Side-chain recognition between a nanobody and a DUF4404 family protein

Target, a DUF4404 family protein from Methylococcales: MIQDTIVKINALIERADRLTSEQRRQLLDLIAQLQRDIQLIETVDHEQAQSVAVLAKLASHEYLRAEQNPELIAMAEKGLALAIEDYEESHPKLYQTLQSLCIALRGLGV

Starting nanobody (VHH), numbered sequentially along its chain: EVQLQESGGGLVQAGGSLRLSCAASGRDISDLDTGWFRQAPGKEREFVAEIDGENDKLYYADSVKGRFTISRDNAKNTVYLQMNSLKPEDTAVYYCAADDAFGLGDIYWGQGTQVTVSS

Backbone model:
């Protein structure tokens, strides 16, 4: 389940033609870090780990699709922020990784 | 529920060609993200090629561009991967996959078919 979600996020990044090689490498590295961060919470809260993974997939999908929808991007970012709001203190690495992912996705332009 | 059945794998010499087929049942695949992933021993499963379910655009991993061609026959509910100019590094188990275009559902996987490219 969570592994399939990570596989799909990586596929979205790999298939996105408008990414430079550096942008693709940066995003793949962030997803690898995200996978490790999620694994740390999966053993104590599987449902929340799934929620974070699914929301990261949604954000990645909406940012990387050929024809972006600004309303769906805003919803995906808000959902992710809400899902991790309680984690800033308890899981700061996961929180930072997800913020870095959103920053990198926004930096794709458009 | 979608069921996926791969076929067409086998042993081939470097420079050769193979055509993989993935027959789907249970649901029409014409509006799903459908495609191929592969996994070599000791490696993570990696993206190979995909047809976008929303706009039918074709996507390929950089490592296979120009050598592999993905296609779909909607009447047969089947996805194909034509693999040309095969290299030993293409050796892997190839998996067919289908996913909702919105990305919120589970990925449906086939059982995998082995492709082995000898030098």
């Amino acid at each position: 389940m969570i592994q399939d979600t990570i596989v799909k996020i990586n596929a979205l990044i790999e298939r996105a033609d408008r990414l430079t090689s550096e942008q693709r490498r940066q995003l793949l590295d962030l997803i690898a870090q995200l996978q490790r961060d999620i694994q740390l919470i999966e053993t104590v809260d599987h449902e929340q780990a799934q929620s974070v993974a699914v929301l990261a997939k949604l954000a990645s999908h909406e940012y990387l699709r050929a024809e972006q929808n600004p309303e769906l991007i805003a919803m995906a970012e808000k959902g992710l922020a809400l899902a991790i709001e309680d984690y800033e203190e308890s899981h700061p690495k996961l929180y930072q990784t997800l913020q870095s992912l959103c920053i990198a996705l926004r930096g794709l332009g458009v | 529920e979608v069921q996926l059945q791969e076929s067409g794998g086998g042993l081939v010499q470097a420079g050769g060609s193979l055509r993989l087929s993935c027959a789907a049942s249970g649901r029409d695949i014409s509006d799903l993200d459908t495609g191929w992933f592969r996994q070599a021993p000791g490696k993570e499963r990696e993206f190979v090629a995909e047809i976008d379910g929303e706009n039918d655009k074709l996507y390929y991993a950089d490592s296979v561009k120009g050598r592999f061609t993905i296609s779909r026959d909607n009447a047969k509910n089947t996805v194909y991967l034509q693999m040309n100019s095969l290299k030993p590094e293409d050796t892997a188990v190839y998996y067919c996959a289908a996913d909702d275009a919105f990305g919120l559902g589970d990925i449906y996987w086939g059982q995998g078919t082995q492709v082995t490219v000898s030098s």

Nothing was measured at the bench; all structures and effects on binding are a model's predictions.

Trial 1. The combination p.Asp33Glu/p.Lys57Arg/p.Ala101Ile/p.Phe102Tyr gave a predicted gain over the starting design and became the running best. In CDR1, Glu33 kept the salt bridges to target Lys8 and Arg15, while in CDR2, Arg57 paired with target Asp17 where the lysine had only grazed Ala66. In CDR3, Ile101 packed against target His61 in place of a backbone hydrogen bond. Phe102 had hardly engaged the target, but Tyr102 lay against its Leu58 and Glu62 and hydrogen-bonded to its Glu62 and Arg65, as suits a ring bearing a hydroxyl. Binder Asp99 lost target Lys8, and Gly103 lost a backbone hydrogen bond. No single substitution could be credited.

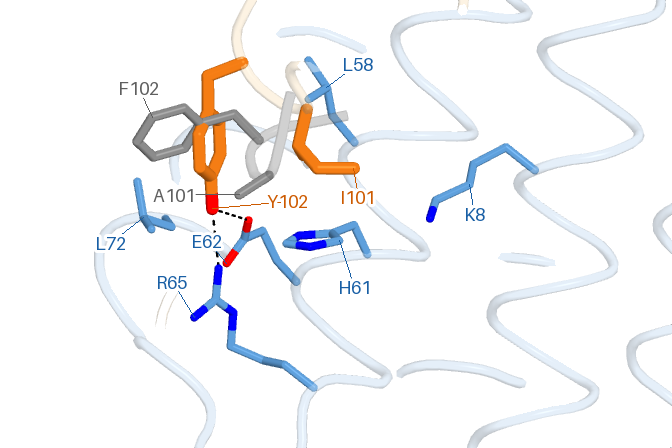
Binder p.Phe102Tyr and p.Ala101Ile near target Leu58, His61, Glu62 and Arg65, with the old binder laid onto the new pose, old side chains gray, new ones orange and target residues blue. The close-ups each come from a single predicted structure, whose polar contacts are dashed; the text follows the consensus of the predictions, so the two can differ.

Trial 2. With p.Asp52Ile in CDR2, the nanobody was much less likely to bind, by the model, than the running best. Asp52 had formed a salt bridge with target Arg15, which the nonpolar isoleucine merely brushed. Binder Glu54 also lost its salt bridge to target Arg65, and Tyr102 its hydrogen bond to target Glu62. A hydrocarbon side chain seemed poorly matched to these arginines, and Asp52 stayed.

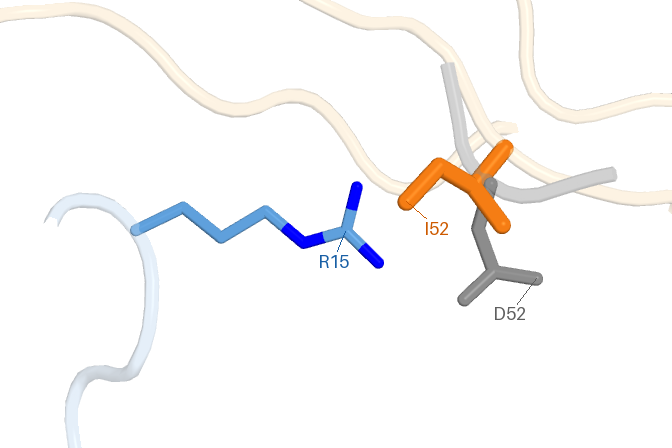
Binder p.Asp52Ile beside target Arg15.

Trial 3. The CDR3 charge reversal p.Asp99Lys was computed to be strongly unfavorable and was discarded. Asp99 had paired with target Lys57, with target Lys8 nearby. The model could not place the variant reliably, so its contacts were unknown, but repulsion between the new lysine and those two was a plausible cause.

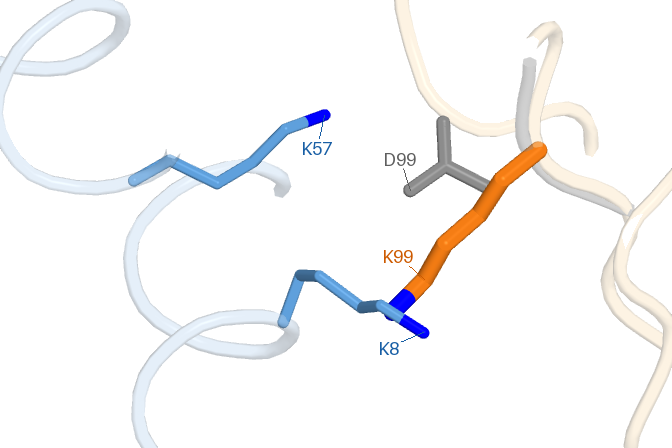
Binder p.Asp99Lys laid onto the earlier design's pose, with target Lys8 and Lys57.

Trial 4. At the same position, p.Asp99Gln brought a predicted loss, and the aspartate was retained. The neutral amide rested against target Lys8 but could not replace the salt bridge to target Lys57. Further along the loop, Ile101 lost its packing with target His61, and Tyr102 its hold on target Glu62. The order of preference, acid over amide over base, suggested that charge governed this position.

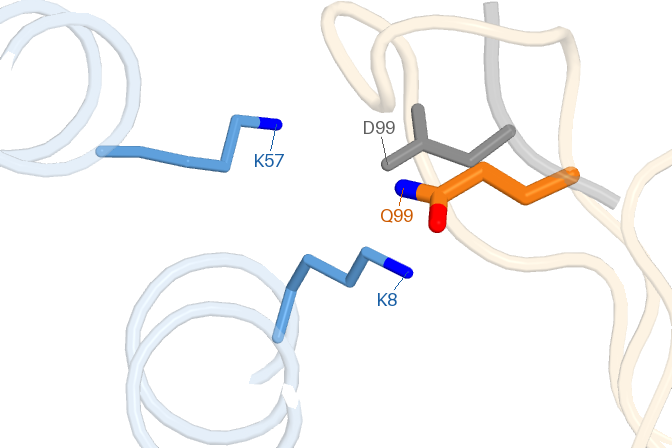
Binder p.Asp99Gln with target Lys8 and Lys57.

Trial 5. Lengthening an acid by one methylene, p.Asp52Glu was computed to be favorable and entered the running best. Whereas Asp52 had paired with target Arg15, Glu52 paired with target Arg65. Binder Glu33 gained a hydrogen bond to target His61, and binder Arg57 settled against target Ala66. Since Arg15 already had partners in binder Glu33 and Glu50, the longer side chain probably put its charge to better use.

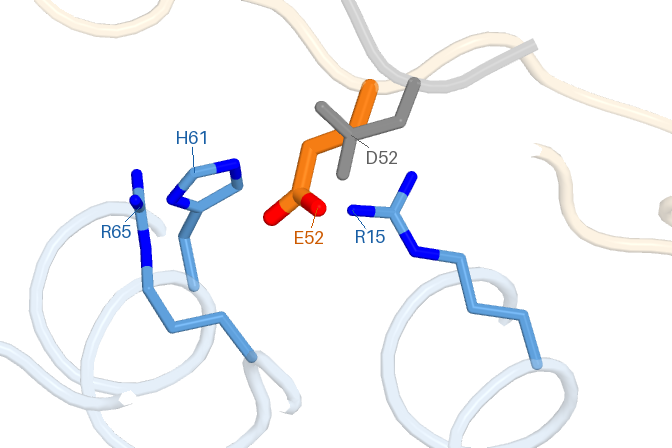
Binder p.Asp52Glu among target Arg15, His61 and Arg65.

Trial 6. The substitutions p.Glu33Pro/p.Glu50Gln/p.Glu52Gln/p.Tyr59Phe produced a large predicted loss and were dropped. In the running best, Glu33 and Glu50 had each bridged target Lys8 and Arg15, Glu52 had paired with target Arg65, and Tyr59 had lain against Arg15. No dependable arrangement of the new complex emerged. Removing so much negative charge opposite a basic surface was the likeliest explanation, although proline might also have distorted CDR1, and the effects could not be separated.

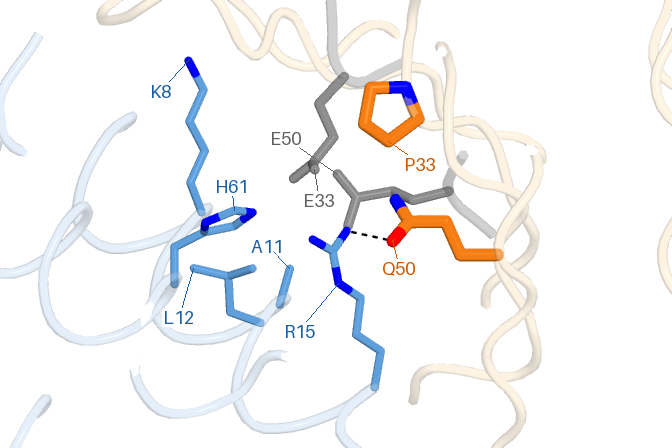
Binder p.Glu33Pro and p.Glu50Gln near target Lys8, Arg15 and His61.

Trial 7. Taken alone, p.Glu52Gln left the design far less likely to bind, by the model, so Glu52 remained. The amide only skimmed target Arg15 and Arg65, and the salt bridge to Arg65 was gone. Binder Arg57 also came away from target Ala66, and binder Lys65 from target Asp17. Glutamine has nearly the size and shape of glutamate, so this comparison pointed to the charge itself.

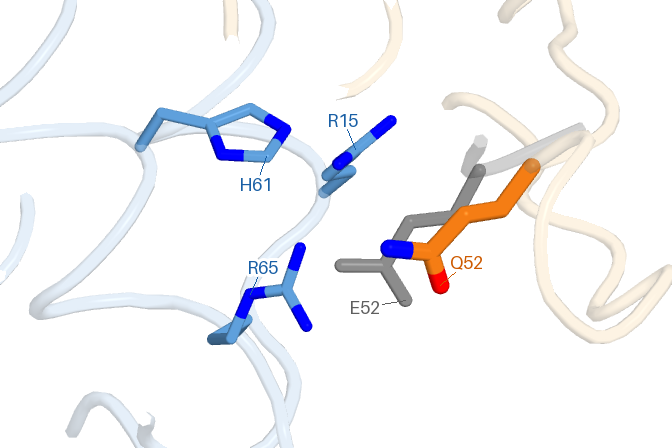
Binder p.Glu52Gln with target Arg15, His61 and Arg65.

Trial 8. Together, p.Glu33Asp/p.Glu54Gly/p.Asn55Ser/p.Ile107Val were computed to be highly unfavorable and were not kept. The shorter Asp33 held target Arg15 but lost Lys8 and His61. Gly54 gave up a salt bridge to target Arg65, as did the unchanged Glu52. Val107 still touched target Lys8 but no longer Asp4, while position 55 had no lasting contact before or after. Reduced reach at several sites may have added up, though no one substitution could be blamed.

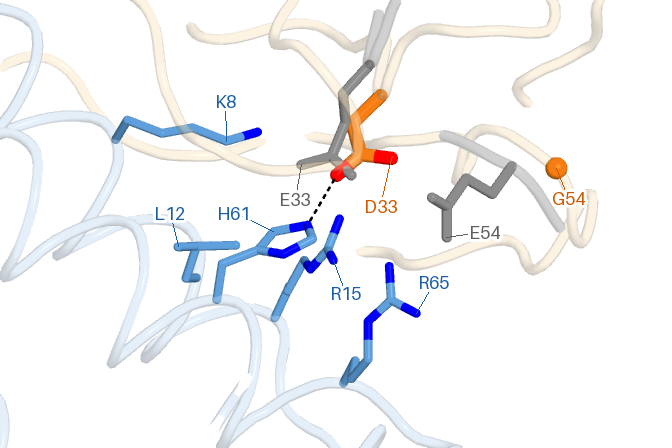
Binder p.Glu33Asp and p.Glu54Gly near target Lys8, Arg15, His61 and Arg65.

Trial 9. In CDR3, p.Gly105Ser was computed to be about neutral, and the running best kept its glycine. Gly105 had made only glancing contact with target Val54 and Lys57, whereas Ser105 formed a backbone hydrogen bond to that lysine. Glycine had made the same bond in the starting design, so the serine side chain apparently added little.

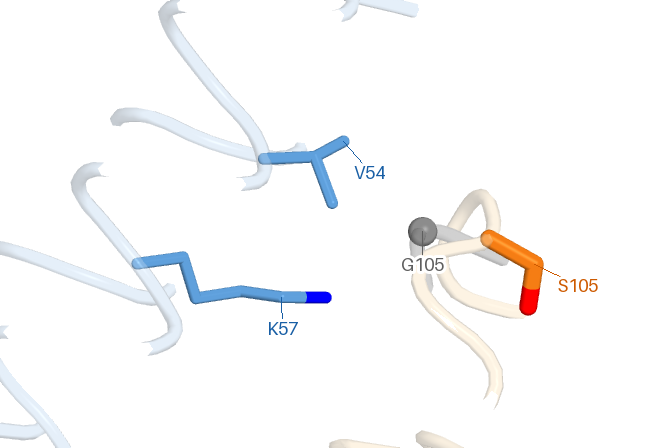
Binder p.Gly105Ser beside target Val54 and Lys57.

Trial 10. The CDR2 substitution p.Gly53Pro yielded a predicted gain and was carried forward. Neither residue made steady contact with the target, but the surrounding interface shifted. Binder Tyr59 gained a hydrogen bond to the backbone of target Ala66, and Asp99 recovered its salt bridge to target Lys8. Against this, Glu54 lost target Arg65, Leu104 loosened from target Val54, and binder Asp62 approached the like-charged target Asp17. Proline restricts a backbone that glycine leaves flexible, so it may have acted by holding the loop in a suitable shape.

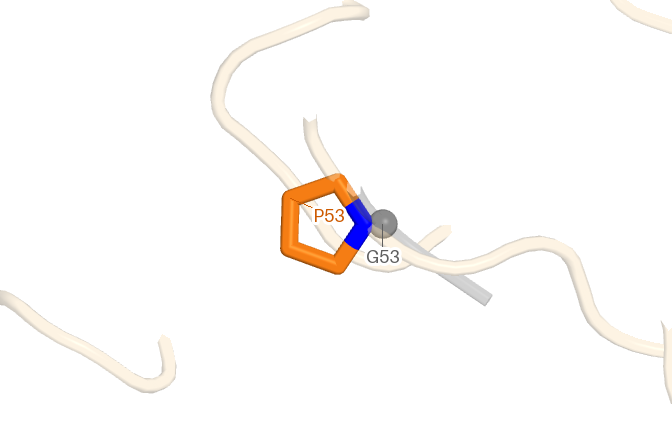
Binder p.Gly53Pro, with no target residue close enough to be drawn.

Trial 11. For p.Glu50Tyr in CDR2, the result was a large predicted loss, and the running best stood. Glu50 had formed salt bridges with target Lys8 and Arg15. Tyrosine packed against both and hydrogen-bonded to Lys8, yet offered no countercharge. The links from binder Glu52 to target Arg65 and from Tyr59 to target Ala66 also disappeared. Touching the same residues appeared to be no substitute for pairing with their charges.

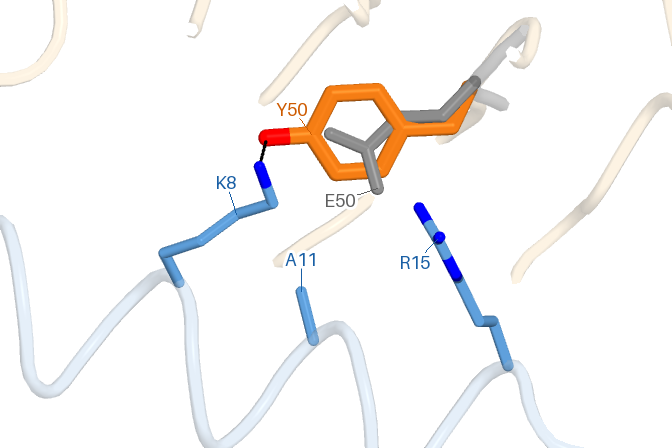
Binder p.Glu50Tyr with target Lys8, Ala11 and Arg15.

Trial 12. The nanobody carrying p.Glu33Arg was much less likely to bind, by the model, and was set aside. Glu33 had bridged target Lys8 and Arg15 and hydrogen-bonded to target His61. The variant's placement was too uncertain for contacts to be read, but an arginine here would presumably repel the very residues that the glutamate had attracted.

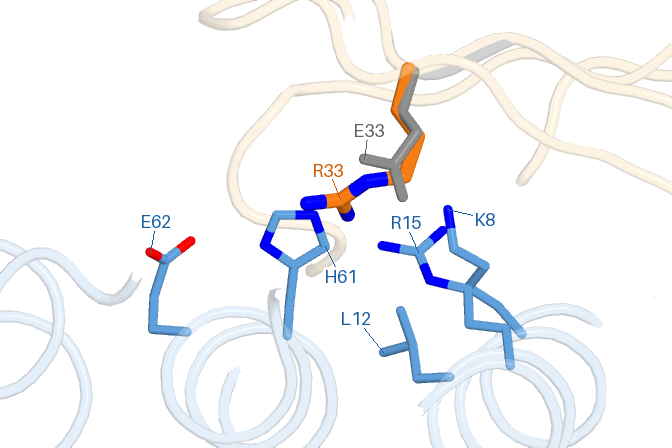
Binder p.Glu33Arg laid onto the earlier design's pose, near target Lys8, Arg15 and His61.

Trial 13. The set p.Glu52Asn/p.Arg57Lys/p.Leu104Tyr/p.Ile107Pro was computed to be strongly unfavorable and was not adopted. Asn52 lost the salt bridge to target Arg65 and found no other partner. Binder Arg57, which by then lay against target Ala66 and Glu67 and paired with the latter, gave way to a lysine that scarcely reached target Asp17. Tyr104 touched the target as lightly as the leucine had, and Pro107 preserved the packing against target Asp4 and Lys8. Losing the acid at 52 was a plausible contributor, given trial 7, but its share was not isolated.

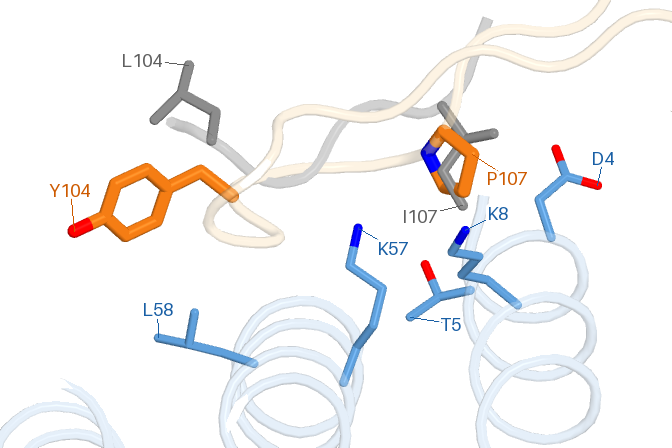
Binder p.Ile107Pro and p.Leu104Tyr near target Asp4, Lys8, Lys57 and Leu58.

Trial 14. With p.Arg57Phe, predicted binding was essentially unchanged, and the arginine stayed in the running best. The ring kept the packing against target Ala66 while giving up both packing and a salt bridge with target Glu67. That ion pair seemed to contribute little, perhaps because water competed for it or because the ring's packing compensated.

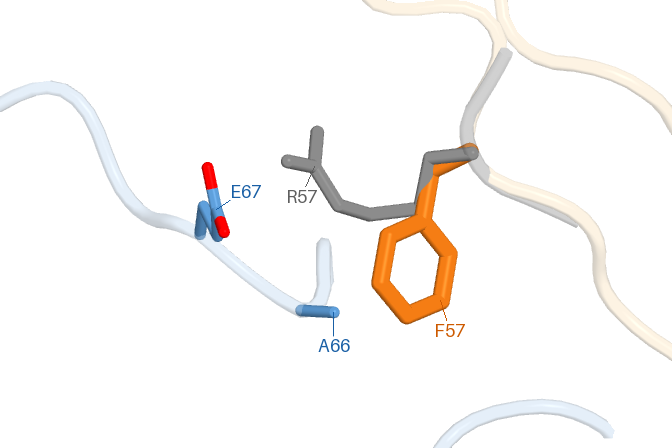
Binder p.Arg57Phe beside target Ala66 and Glu67.

Trial 15. Combining p.Glu33Gln/p.Glu52Asp/p.Tyr102Val/p.Leu104Tyr led to a steep predicted loss, and none was retained. Gln33 only grazed target Lys8 and Arg15, and Asp52 no longer paired with target Arg65. The small Val102 forfeited the tyrosine's packing against target Leu58, Glu62 and Leu72, along with its hydrogen bonds. Tyr104 gained packing against target Lys57, which evidently could not offset the combined losses.

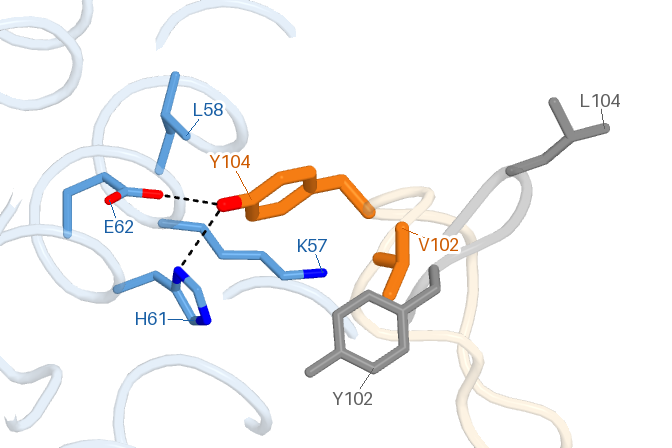
Binder p.Tyr102Val and p.Leu104Tyr, the old binder laid onto the new pose, with target Lys57, Leu58, His61 and Glu62.

Trial 16. The substitution p.Gly105Leu was computed to be unfavorable, leaving the running best as it was. Both residues made a backbone hydrogen bond to target Lys57. Binder Leu104 and Asp106 gained contacts with target Val54 and Met1, respectively, while Tyr102 lost target Leu72. These contacts did not clearly explain the result. Since serine had been tolerated, the bulk of leucine may have strained the loop.

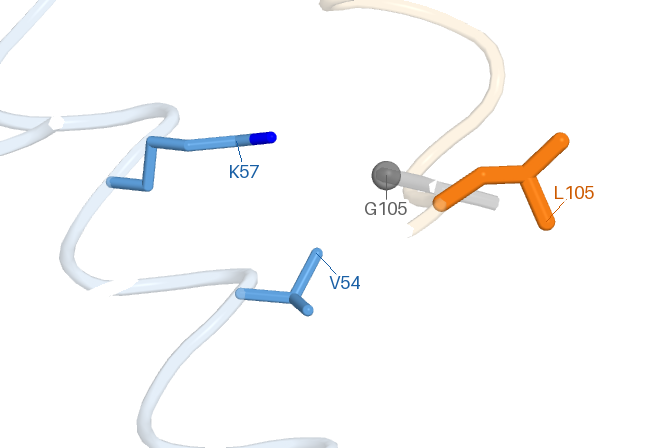
Binder p.Gly105Leu with target Val54 and Lys57.

Trial 17. In CDR2, p.Tyr59Arg made the design far less likely to bind, by the model, and the tyrosine was kept. Arg59 still packed against target Arg15, adding a hydrogen bond to its backbone and a salt bridge to target Asp17, with which binder Arg57 also paired. However, the tyrosine's hydrogen bond to target Ala66 vanished, as did Arg57's packing there and the bridge from Glu52 to target Arg65. The new pairings may have drawn CDR2 toward Asp17 and away from more valuable partners.

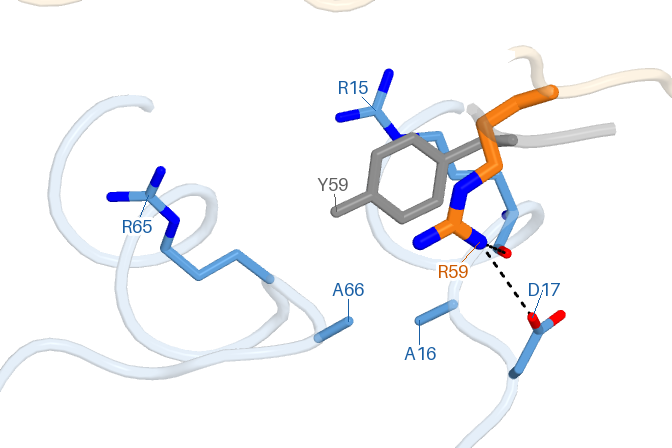
Binder p.Tyr59Arg among target Arg15, Asp17, Arg65 and Ala66.

Trial 18. The aromatic substitution p.Glu52Phe gave a large predicted loss and was rejected. It removed the carboxylate that had paired with target Arg65, and the model settled on no trustworthy binding geometry. As with isoleucine and glutamine here, the missing charge was the probable cause, possibly compounded by the size of the ring.

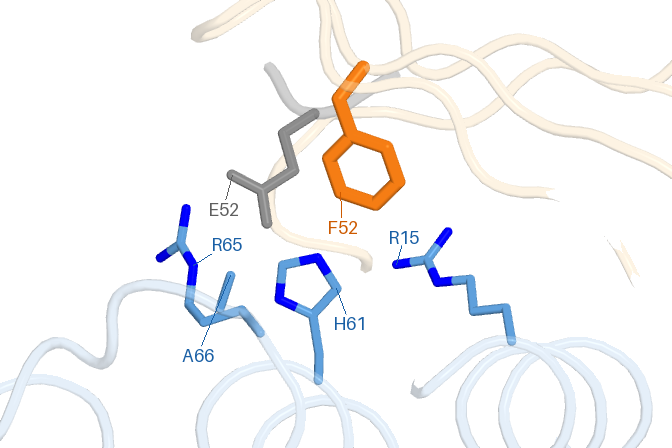
Binder p.Glu52Phe near target Arg15, His61, Arg65 and Ala66.

The best design overall was that of trial 10, carrying p.Asp33Glu/p.Asp52Glu/p.Gly53Pro/p.Lys57Arg/p.Ala101Ile/p.Phe102Tyr. It showed a large predicted gain over the start, and its interface was modelled with confidence.

Final nanobody: EVQLQESGGGLVQAGGSLRLSCAASGRDISDLETGWFRQAPGKEREFVAEIEPENDRLYYADSVKGRFTISRDNAKNTVYLQMNSLKPEDTAVYYCAADDIYGLGDIYWGQGTQVTVSS

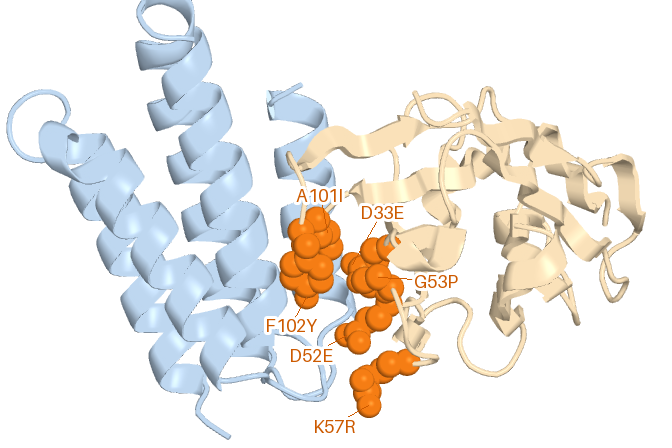
The whole final complex, with the target pale blue, the binder pale orange and side chains that differ from the start as orange spheres.

Above all, the predictions favored acidic binder residues facing the target's lysines and arginines: Glu33 and Glu50 opposite Lys8 and Arg15, Glu52 opposite Arg65, and Asp99 opposite Lys8 and Lys57. At position 52, glutamate was preferred to the shorter aspartate. They also favored proline at 53, probably for loop shape, and tyrosine at 59, spanning target Arg15 and the Ala66 backbone. Binder Ile101 and Tyr102 covered the target helix around Leu58, His61 and Glu62, although neither was tested alone. Binder Phe37, Phe47, Ile107 and Trp109 supplied nonpolar packing along the target helix from Asp4 to Arg15, likewise without individual tests.

Binder position 57 accepted arginine or phenylalanine, and 105 accepted the small glycine or serine. The predictions argued against leucine at 105, arginine at 59 and, most consistently, neutralizing or reversing the acids at 33, 50, 52 and 99, even when the replacement made new contacts of its own.